The target is an Hpt domain-containing protein from Pseudomonadota, and the sequence here may cover just one domain of it. Hpt domains typically relay phosphoryl groups in bacterial signalling.

Target sequence: MNNEVLAPMMLNIKRQEMQDRGGVNWLIDLFISELPNYLKELELAIDINDNEELYLAAHKFKGSCSSLGADDLVATCKQLENLAKEEDLAKAAQIIEEIPKKIELLIAAMKQDKIDHPE

The starting design is a 63-residue helical minibinder: MTERAKEFAKKLREEAGVGSIHVMNLIEDGKFEKAADEFNRILPDDPEMKAEFDALVEELKNL

The site is mostly helical. Target residues W26, L27, L30 and F31 form a hydrophobic patch, K14, E17, M18, D20 and R21 make a largely charged stretch, and another helix presents H59, K60 and the small G63, S64, S66 and S67. Every structure and binding effect below comes from computation rather than measurement. Mutations are always in the binder, and each mutant is compared with the running best, initially the starting design.

What consequence does N25A have for binding to the target?

Prediction: Essentially none, so the running best stands. On the binder's second helix, N25 hydrogen-bonds to target R21 and rests against it. Alanine gives up the hydrogen bonding but touches both R21 and target M18, which may be an even trade.

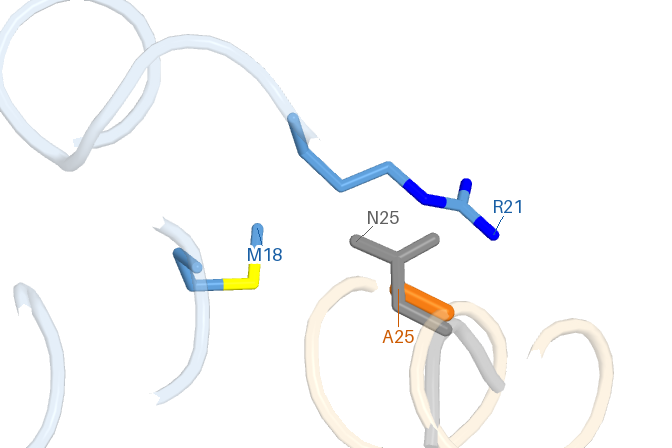
N25A beside target M18 and R21, with the old side chain in gray, the new one in orange and target residues in blue. In every panel, a dashed line is a polar contact in that particular model; the description keeps to bonds found in a majority of the models.

Could E38Y weaken the interaction with the target?

Prediction: Yes, it likely weakens it greatly. E38, on the binder's third helix, forms a salt bridge with target K14 and a hydrogen bond with target S67. Tyrosine is bulkier and has no charge to offer the lysine, which may be why this mutant cannot be placed reliably on the target.

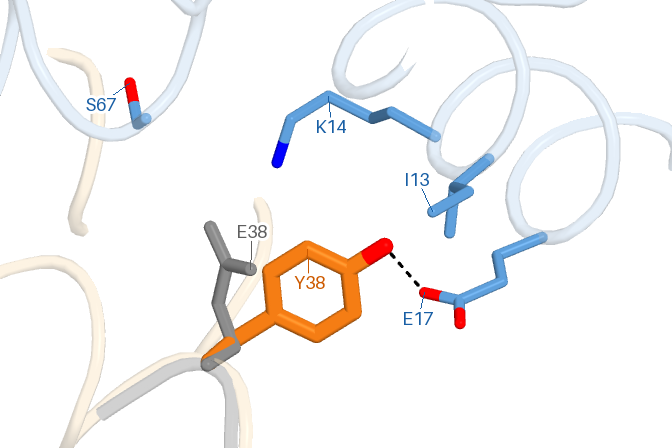
E38Y with target I13, K14, E17 and S67.

How does E15Q + E28M alter the interaction?

Prediction: It is sharply diminished, and no dependable pose emerges. E15, on the binder's first helix, only grazes target H59 and K60, while E28 on the second makes a salt bridge with target R21. Losing that charge pair is a plausible cause, but the two mutations are not separated.

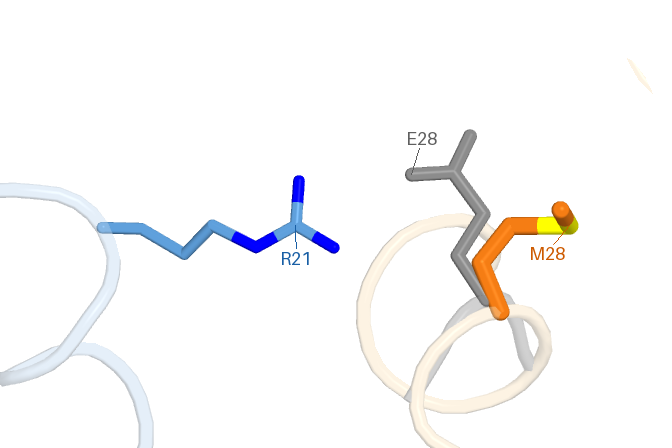
E28M near target R21, with the mutant laid onto the earlier design's pose.

Is I42K expected to increase affinity for the target?

Prediction: No; a large decrease is expected. I42, on the binder's third helix, lies against target G63 and S67, whose small size lets a hydrophobic side chain approach the helix closely. Lysine leaves the binding mode uncertain, perhaps because its charge is costly to bury there.

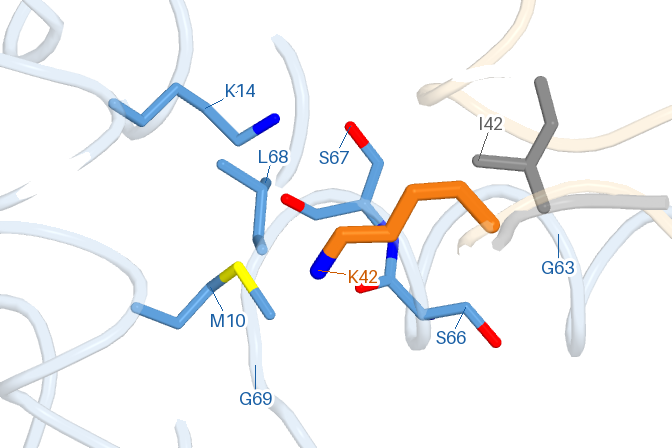
I42K laid onto the earlier design's pose, with target residues including K14, G63 and S67.

What does V18F + I21V do to binding?

Prediction: Binding becomes much weaker, with no trustworthy model of the complex. Both positions are on the binder's second helix, where V18 nestles against target L30 and F31, and I21 against target L27. Phenylalanine may crowd the patch, the shorter valine may fall short of it, or both.

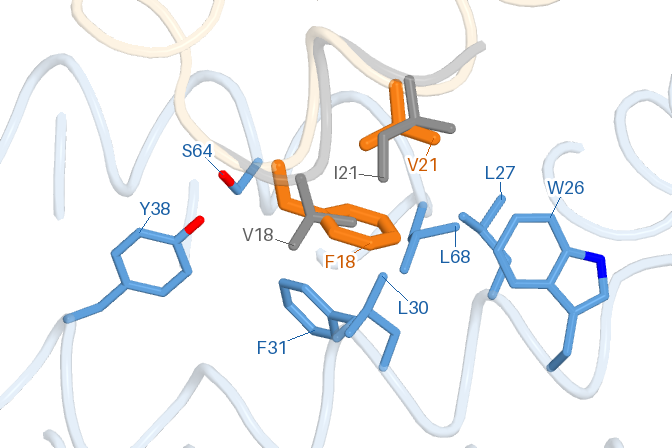
V18F + I21V with target residues including W26, L27, L30 and F31.

Could E14D + A16I + V18A + E38D weaken the interaction?

Prediction: Yes, severely, and the binder finds no convincing position. Binder E14 hardly reaches target K60, but the backbone of A16 hydrogen-bonds to target S64, and that of V18 to target Y38 and S64. Extra bulk at 16 could disturb this close approach, alanine at 18 offers less hydrophobic surface, and aspartate at 38 has less reach toward target K14. No single mutation can be blamed.

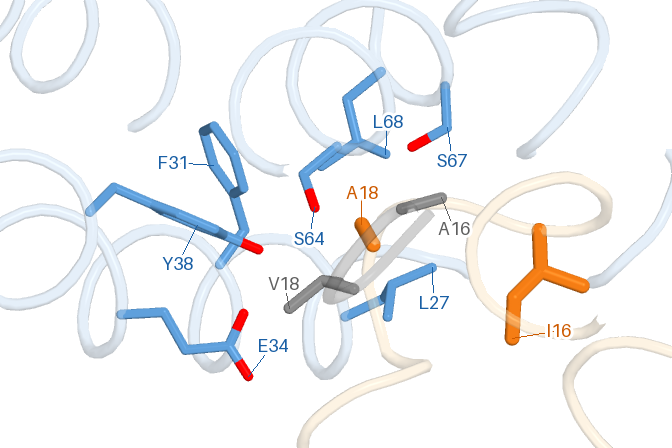
V18A and A16I with target residues including F31, Y38 and S64.

How does G17L change the interaction?

Prediction: It is greatly diminished. G17 sits in the loop between the binder's first two helices, just brushing target Y38, K60 and S64. Those light contacts do not explain the loss, and the mutant has no reliable pose. Glycine may allow a tight turn that presents the neighbouring backbone to target S64.

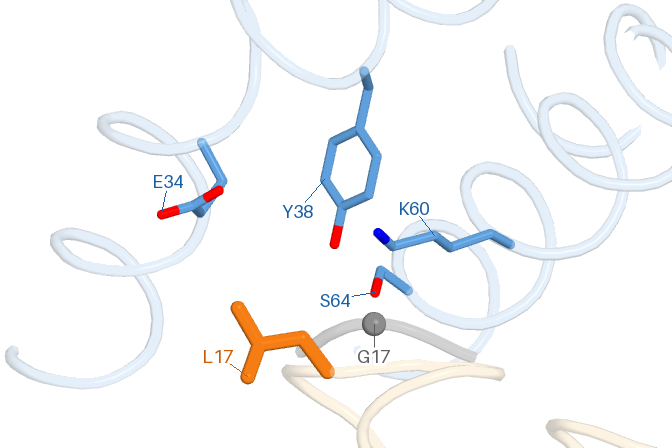
G17L with target E34, Y38, K60 and S64.

Is I21L + H22M expected to raise affinity?

Prediction: Yes, an increase is expected, and this mutant becomes the running best. On the second helix, leucine at 21 reaches target W26 as well as L27. Methionine at 22 drops the histidine's hydrogen bonds to target K14 and E17 but stays against K14 and M18. Elsewhere, binder N25 and L26 now touch target M18, and binder K31 hydrogen-bonds to the backbone of target E17. Broader packing may outweigh the lost polar contacts, though the credit belongs to the pair.

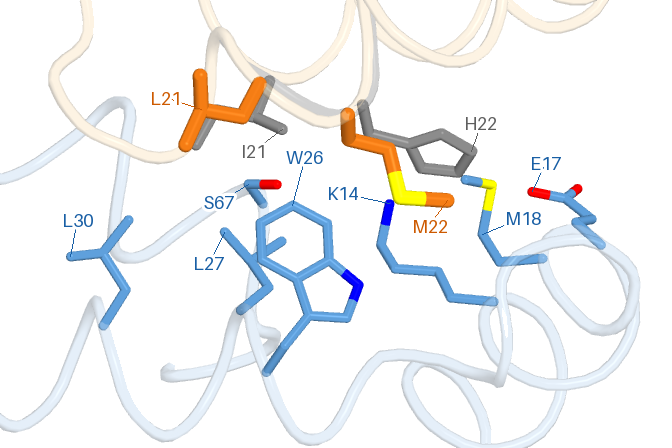
I21L + H22M with target residues including K14, E17, M18, W26 and L27.

What consequence does G17F + N25S have for binding?

Prediction: Binding becomes far weaker, and the complex cannot be modelled with confidence. Serine shortens a side chain that touches target M18 and hydrogen-bonds to target R21, while phenylalanine puts a ring in place of the loop glycine. The G17L result makes position 17 the likelier culprit, without proving it.

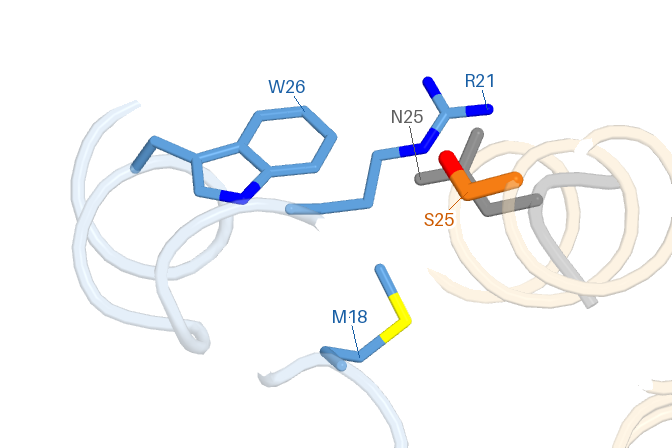
N25S with target M18, R21 and W26.

Could N25A weaken the interaction now that I21L + H22M is in place?

Prediction: Unlikely; it should stay similar, and the mutation is not kept. Alanine loses the side-chain hydrogen bond to target R21 and the contact with target M18, yet still leans on R21 and makes a backbone hydrogen bond with it. Again the amide looks dispensable.

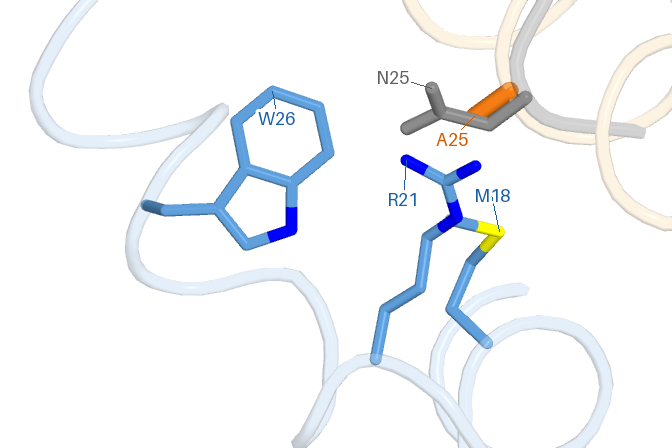
N25A with target M18, R21 and W26.

How does L26F alter the interaction?

Prediction: It leaves the interaction about the same, and the running best is unchanged. L26, on the binder's second helix, touches target M18. The larger ring also covers target E17, but the added contact brings no clear benefit by itself.

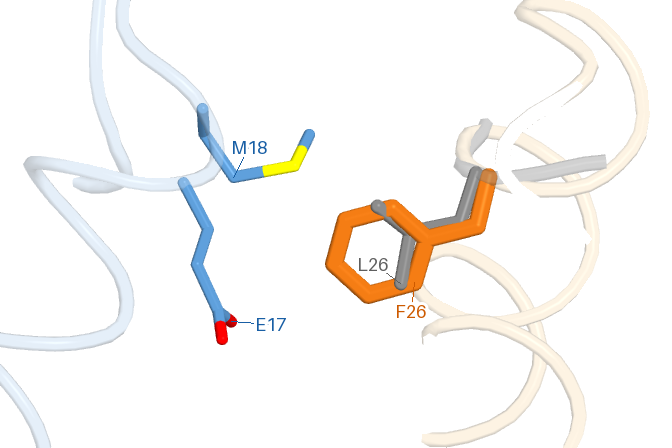
L26F with target E17 and M18.

Is L26F + K34E + D46E + A51E expected to increase affinity?

Prediction: Yes, an increase is expected, and all four mutations enter the running best. F26 again covers target E17 and M18. On the binder's third helix, K34E largely withdraws from target E17, while position 51 on the fourth has no steady target contact before or after. In the loop after the third helix, D46 had no lasting contact either, but the longer E46 lies against target H59 and hydrogen-bonds to it. Binder E15 now engages H59 in the same way, and binder M22 reaches target L27. Since L26F alone is neutral, the H59 contacts are an appealing explanation, although D46E is not isolated.

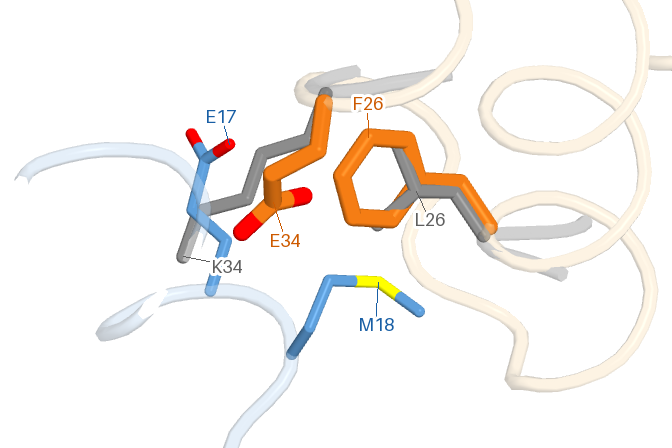
L26F and K34E with target E17 and M18.

What effect does M22A have on binding?

Prediction: Binding becomes stronger, and M22A is carried forward. Methionine touches target K14, M18 and L27, whereas alanine keeps only M18. Binder N25 loses its own contact with M18, but binder A16 settles against target G63 and binder E34 against target E17. A small residue at 22 may let the whole binder seat better, so a side chain that touches more is not necessarily more useful.

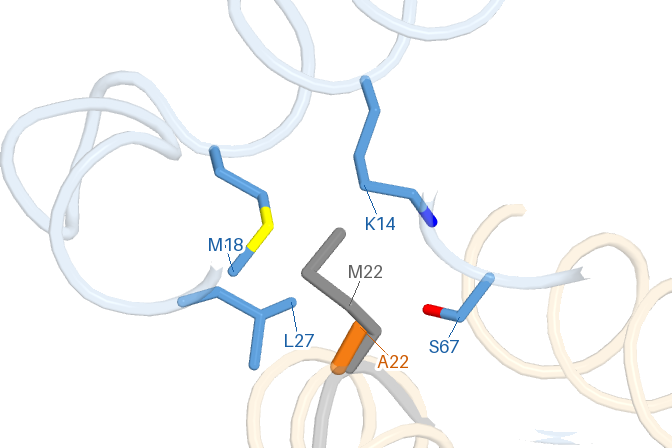
M22A with target K14, M18, L27 and S67.

Could L43F + E46D weaken the interaction?

Prediction: Yes, it likely weakens it a great deal. Binder loop position 43 contacts target H59 as either leucine or phenylalanine. The shorter aspartate at 46 no longer holds H59, and binder E15 loses its hydrogen bond and packing there too. This fits the idea that glutamate's reach matters, though the new ring could also be disruptive.

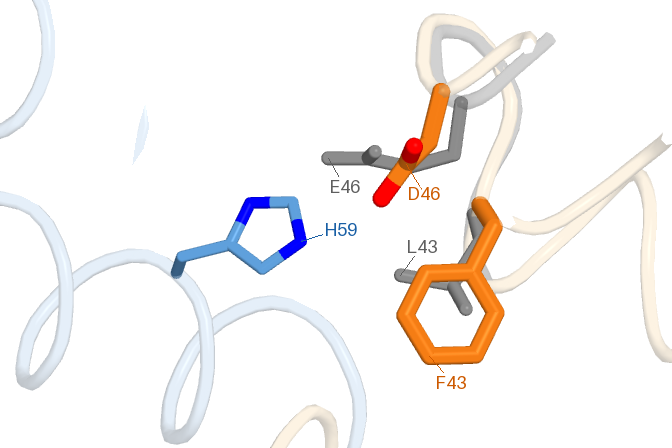
L43F + E46D with target H59.

How does F26H affect the interaction?

Prediction: The interaction is diminished. Histidine keeps the contact with target E17 but loses target M18, and a new backbone hydrogen bond between binder N25 and target R21 does not make up for it. Leucine and phenylalanine both reach M18, suggesting that hydrophobic contact with the methionine matters more than having a ring.

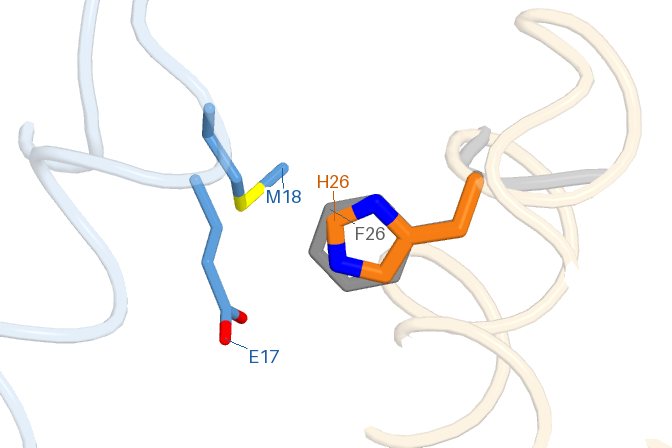
F26H with target E17 and M18.

Is E38L + E46D expected to improve affinity?

Prediction: No; a steep decrease is expected, with no credible bound arrangement. Leucine cannot reproduce E38's salt bridge to target K14 or its hydrogen bond to target S67, and aspartate shortens the side chain that reaches target H59. Either loss could contribute.

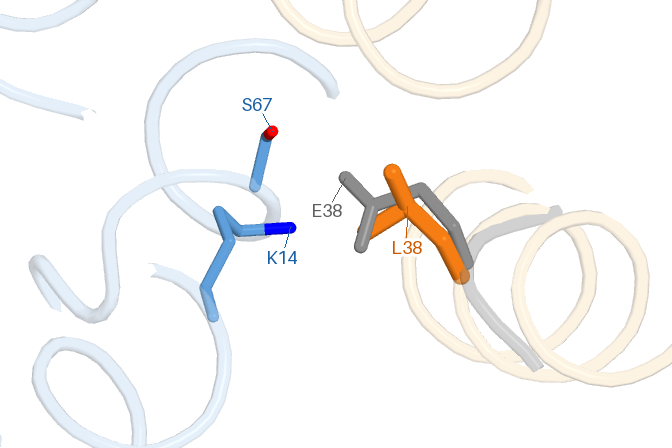
E38L near target K14 and S67, with the mutant laid onto the earlier design's pose.

What consequence does E15W + E38K have for binding?

Prediction: Binding becomes much weaker, and the binder's placement is unresolved. Bulky tryptophan replaces a hydrogen-bond partner of target H59, while lysine puts a positive charge where glutamate paired with target K14. Repulsion is plausible, and every mutant so far that alters E38 fares badly, but the tryptophan may share the blame.

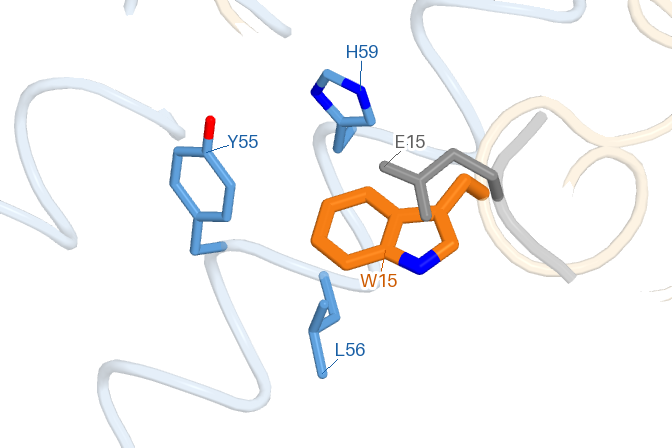
E15W with target Y55, L56 and H59.

Could E14G + D29W + E34Y + R41Y weaken the interaction?

Prediction: Yes, likely by a wide margin. On the second helix, D29W trades a salt bridge with target R21 for packing against target D20 and R21. The other positions keep their partners: 14 skims target K60, 34 touches target E17, and 41 on the third helix rests on target M10 and S66, now without a like charge near target K14. Binder V18 and I42 gain contacts, but binder A16, A22 and N25 lose their packing on target G63, M18 and R21, respectively. The lost salt bridge may be responsible, or glycine may loosen the first helix.

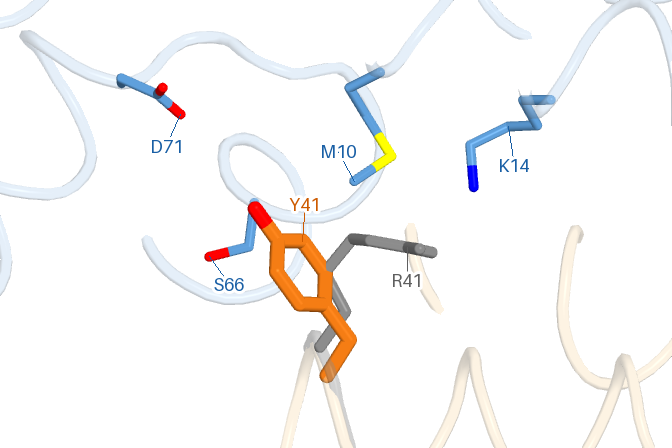
R41Y with target M10, K14, S66 and D71.

How does E15L alter the interaction?

Prediction: It is essentially unaltered, and the mutation is not adopted. Leucine gives up the hydrogen bond to target H59 and only brushes H59 and K60, while binder V18 gains a contact with target E34. The bond from E15 therefore seems optional, and its loss alone is unlikely to explain the L43F + E46D result.

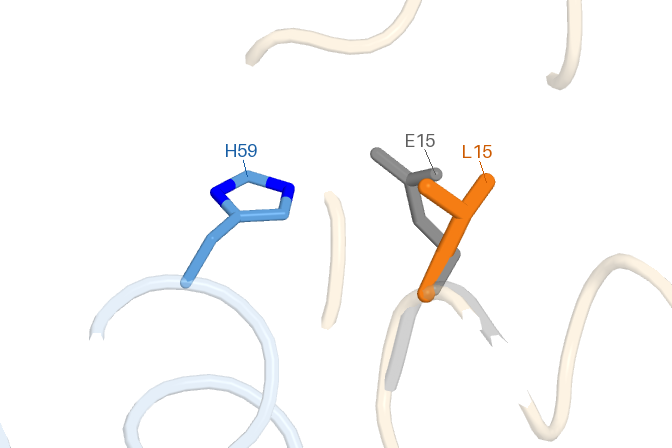
E15L with target H59.

The best design overall carries I21L + H22A + L26F + K34E + D46E + A51E. It is predicted to bind far better than the start, and its interface is modelled with confidence.

Final sequence: MTERAKEFAKKLREEAGVGSLAVMNFIEDGKFEEAADEFNRILPDEPEMKEEFDALVEELKNL

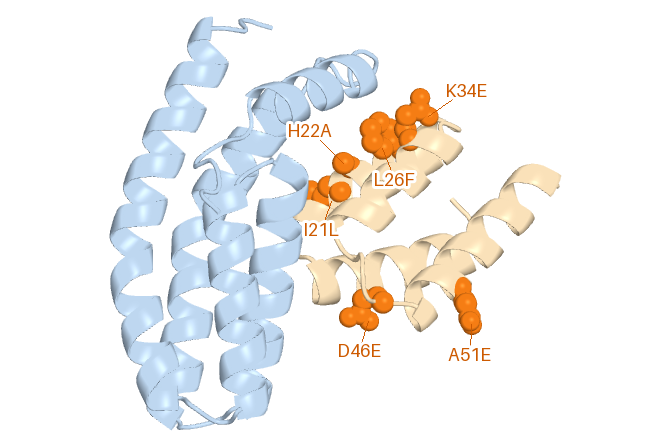
The final complex, with the target in pale blue, the binder in pale orange and side chains that differ from the start as orange spheres.

So what does this target want from a binder? The predictions favor a compact turn at binder A16, G17, V18 and G19 that brings backbone up to target S64, with medium-sized aliphatic side chains at 18 and 21 on the target's W26, L27, L30 and F31 patch. Against target M18, they favor a small alanine at 22 and a hydrophobic leucine or phenylalanine at 26. Isoleucine at 42 suits the surface at target G63 and S67.

Around this packing, the favored design places acidic side chains: E38 for target K14 and S67, E28 and D29 for target R21, and E46, alongside L43, for target H59. The case for E38 is the most direct, as the others change only in combination. Binder positions 15 and 25 look more forgiving, accepting leucine and alanine, respectively. The predictions argue against bulk at 17, lysine at 42, histidine at 26 and replacing E38, and they suggest caution before shortening E46 or removing the acids that face target R21.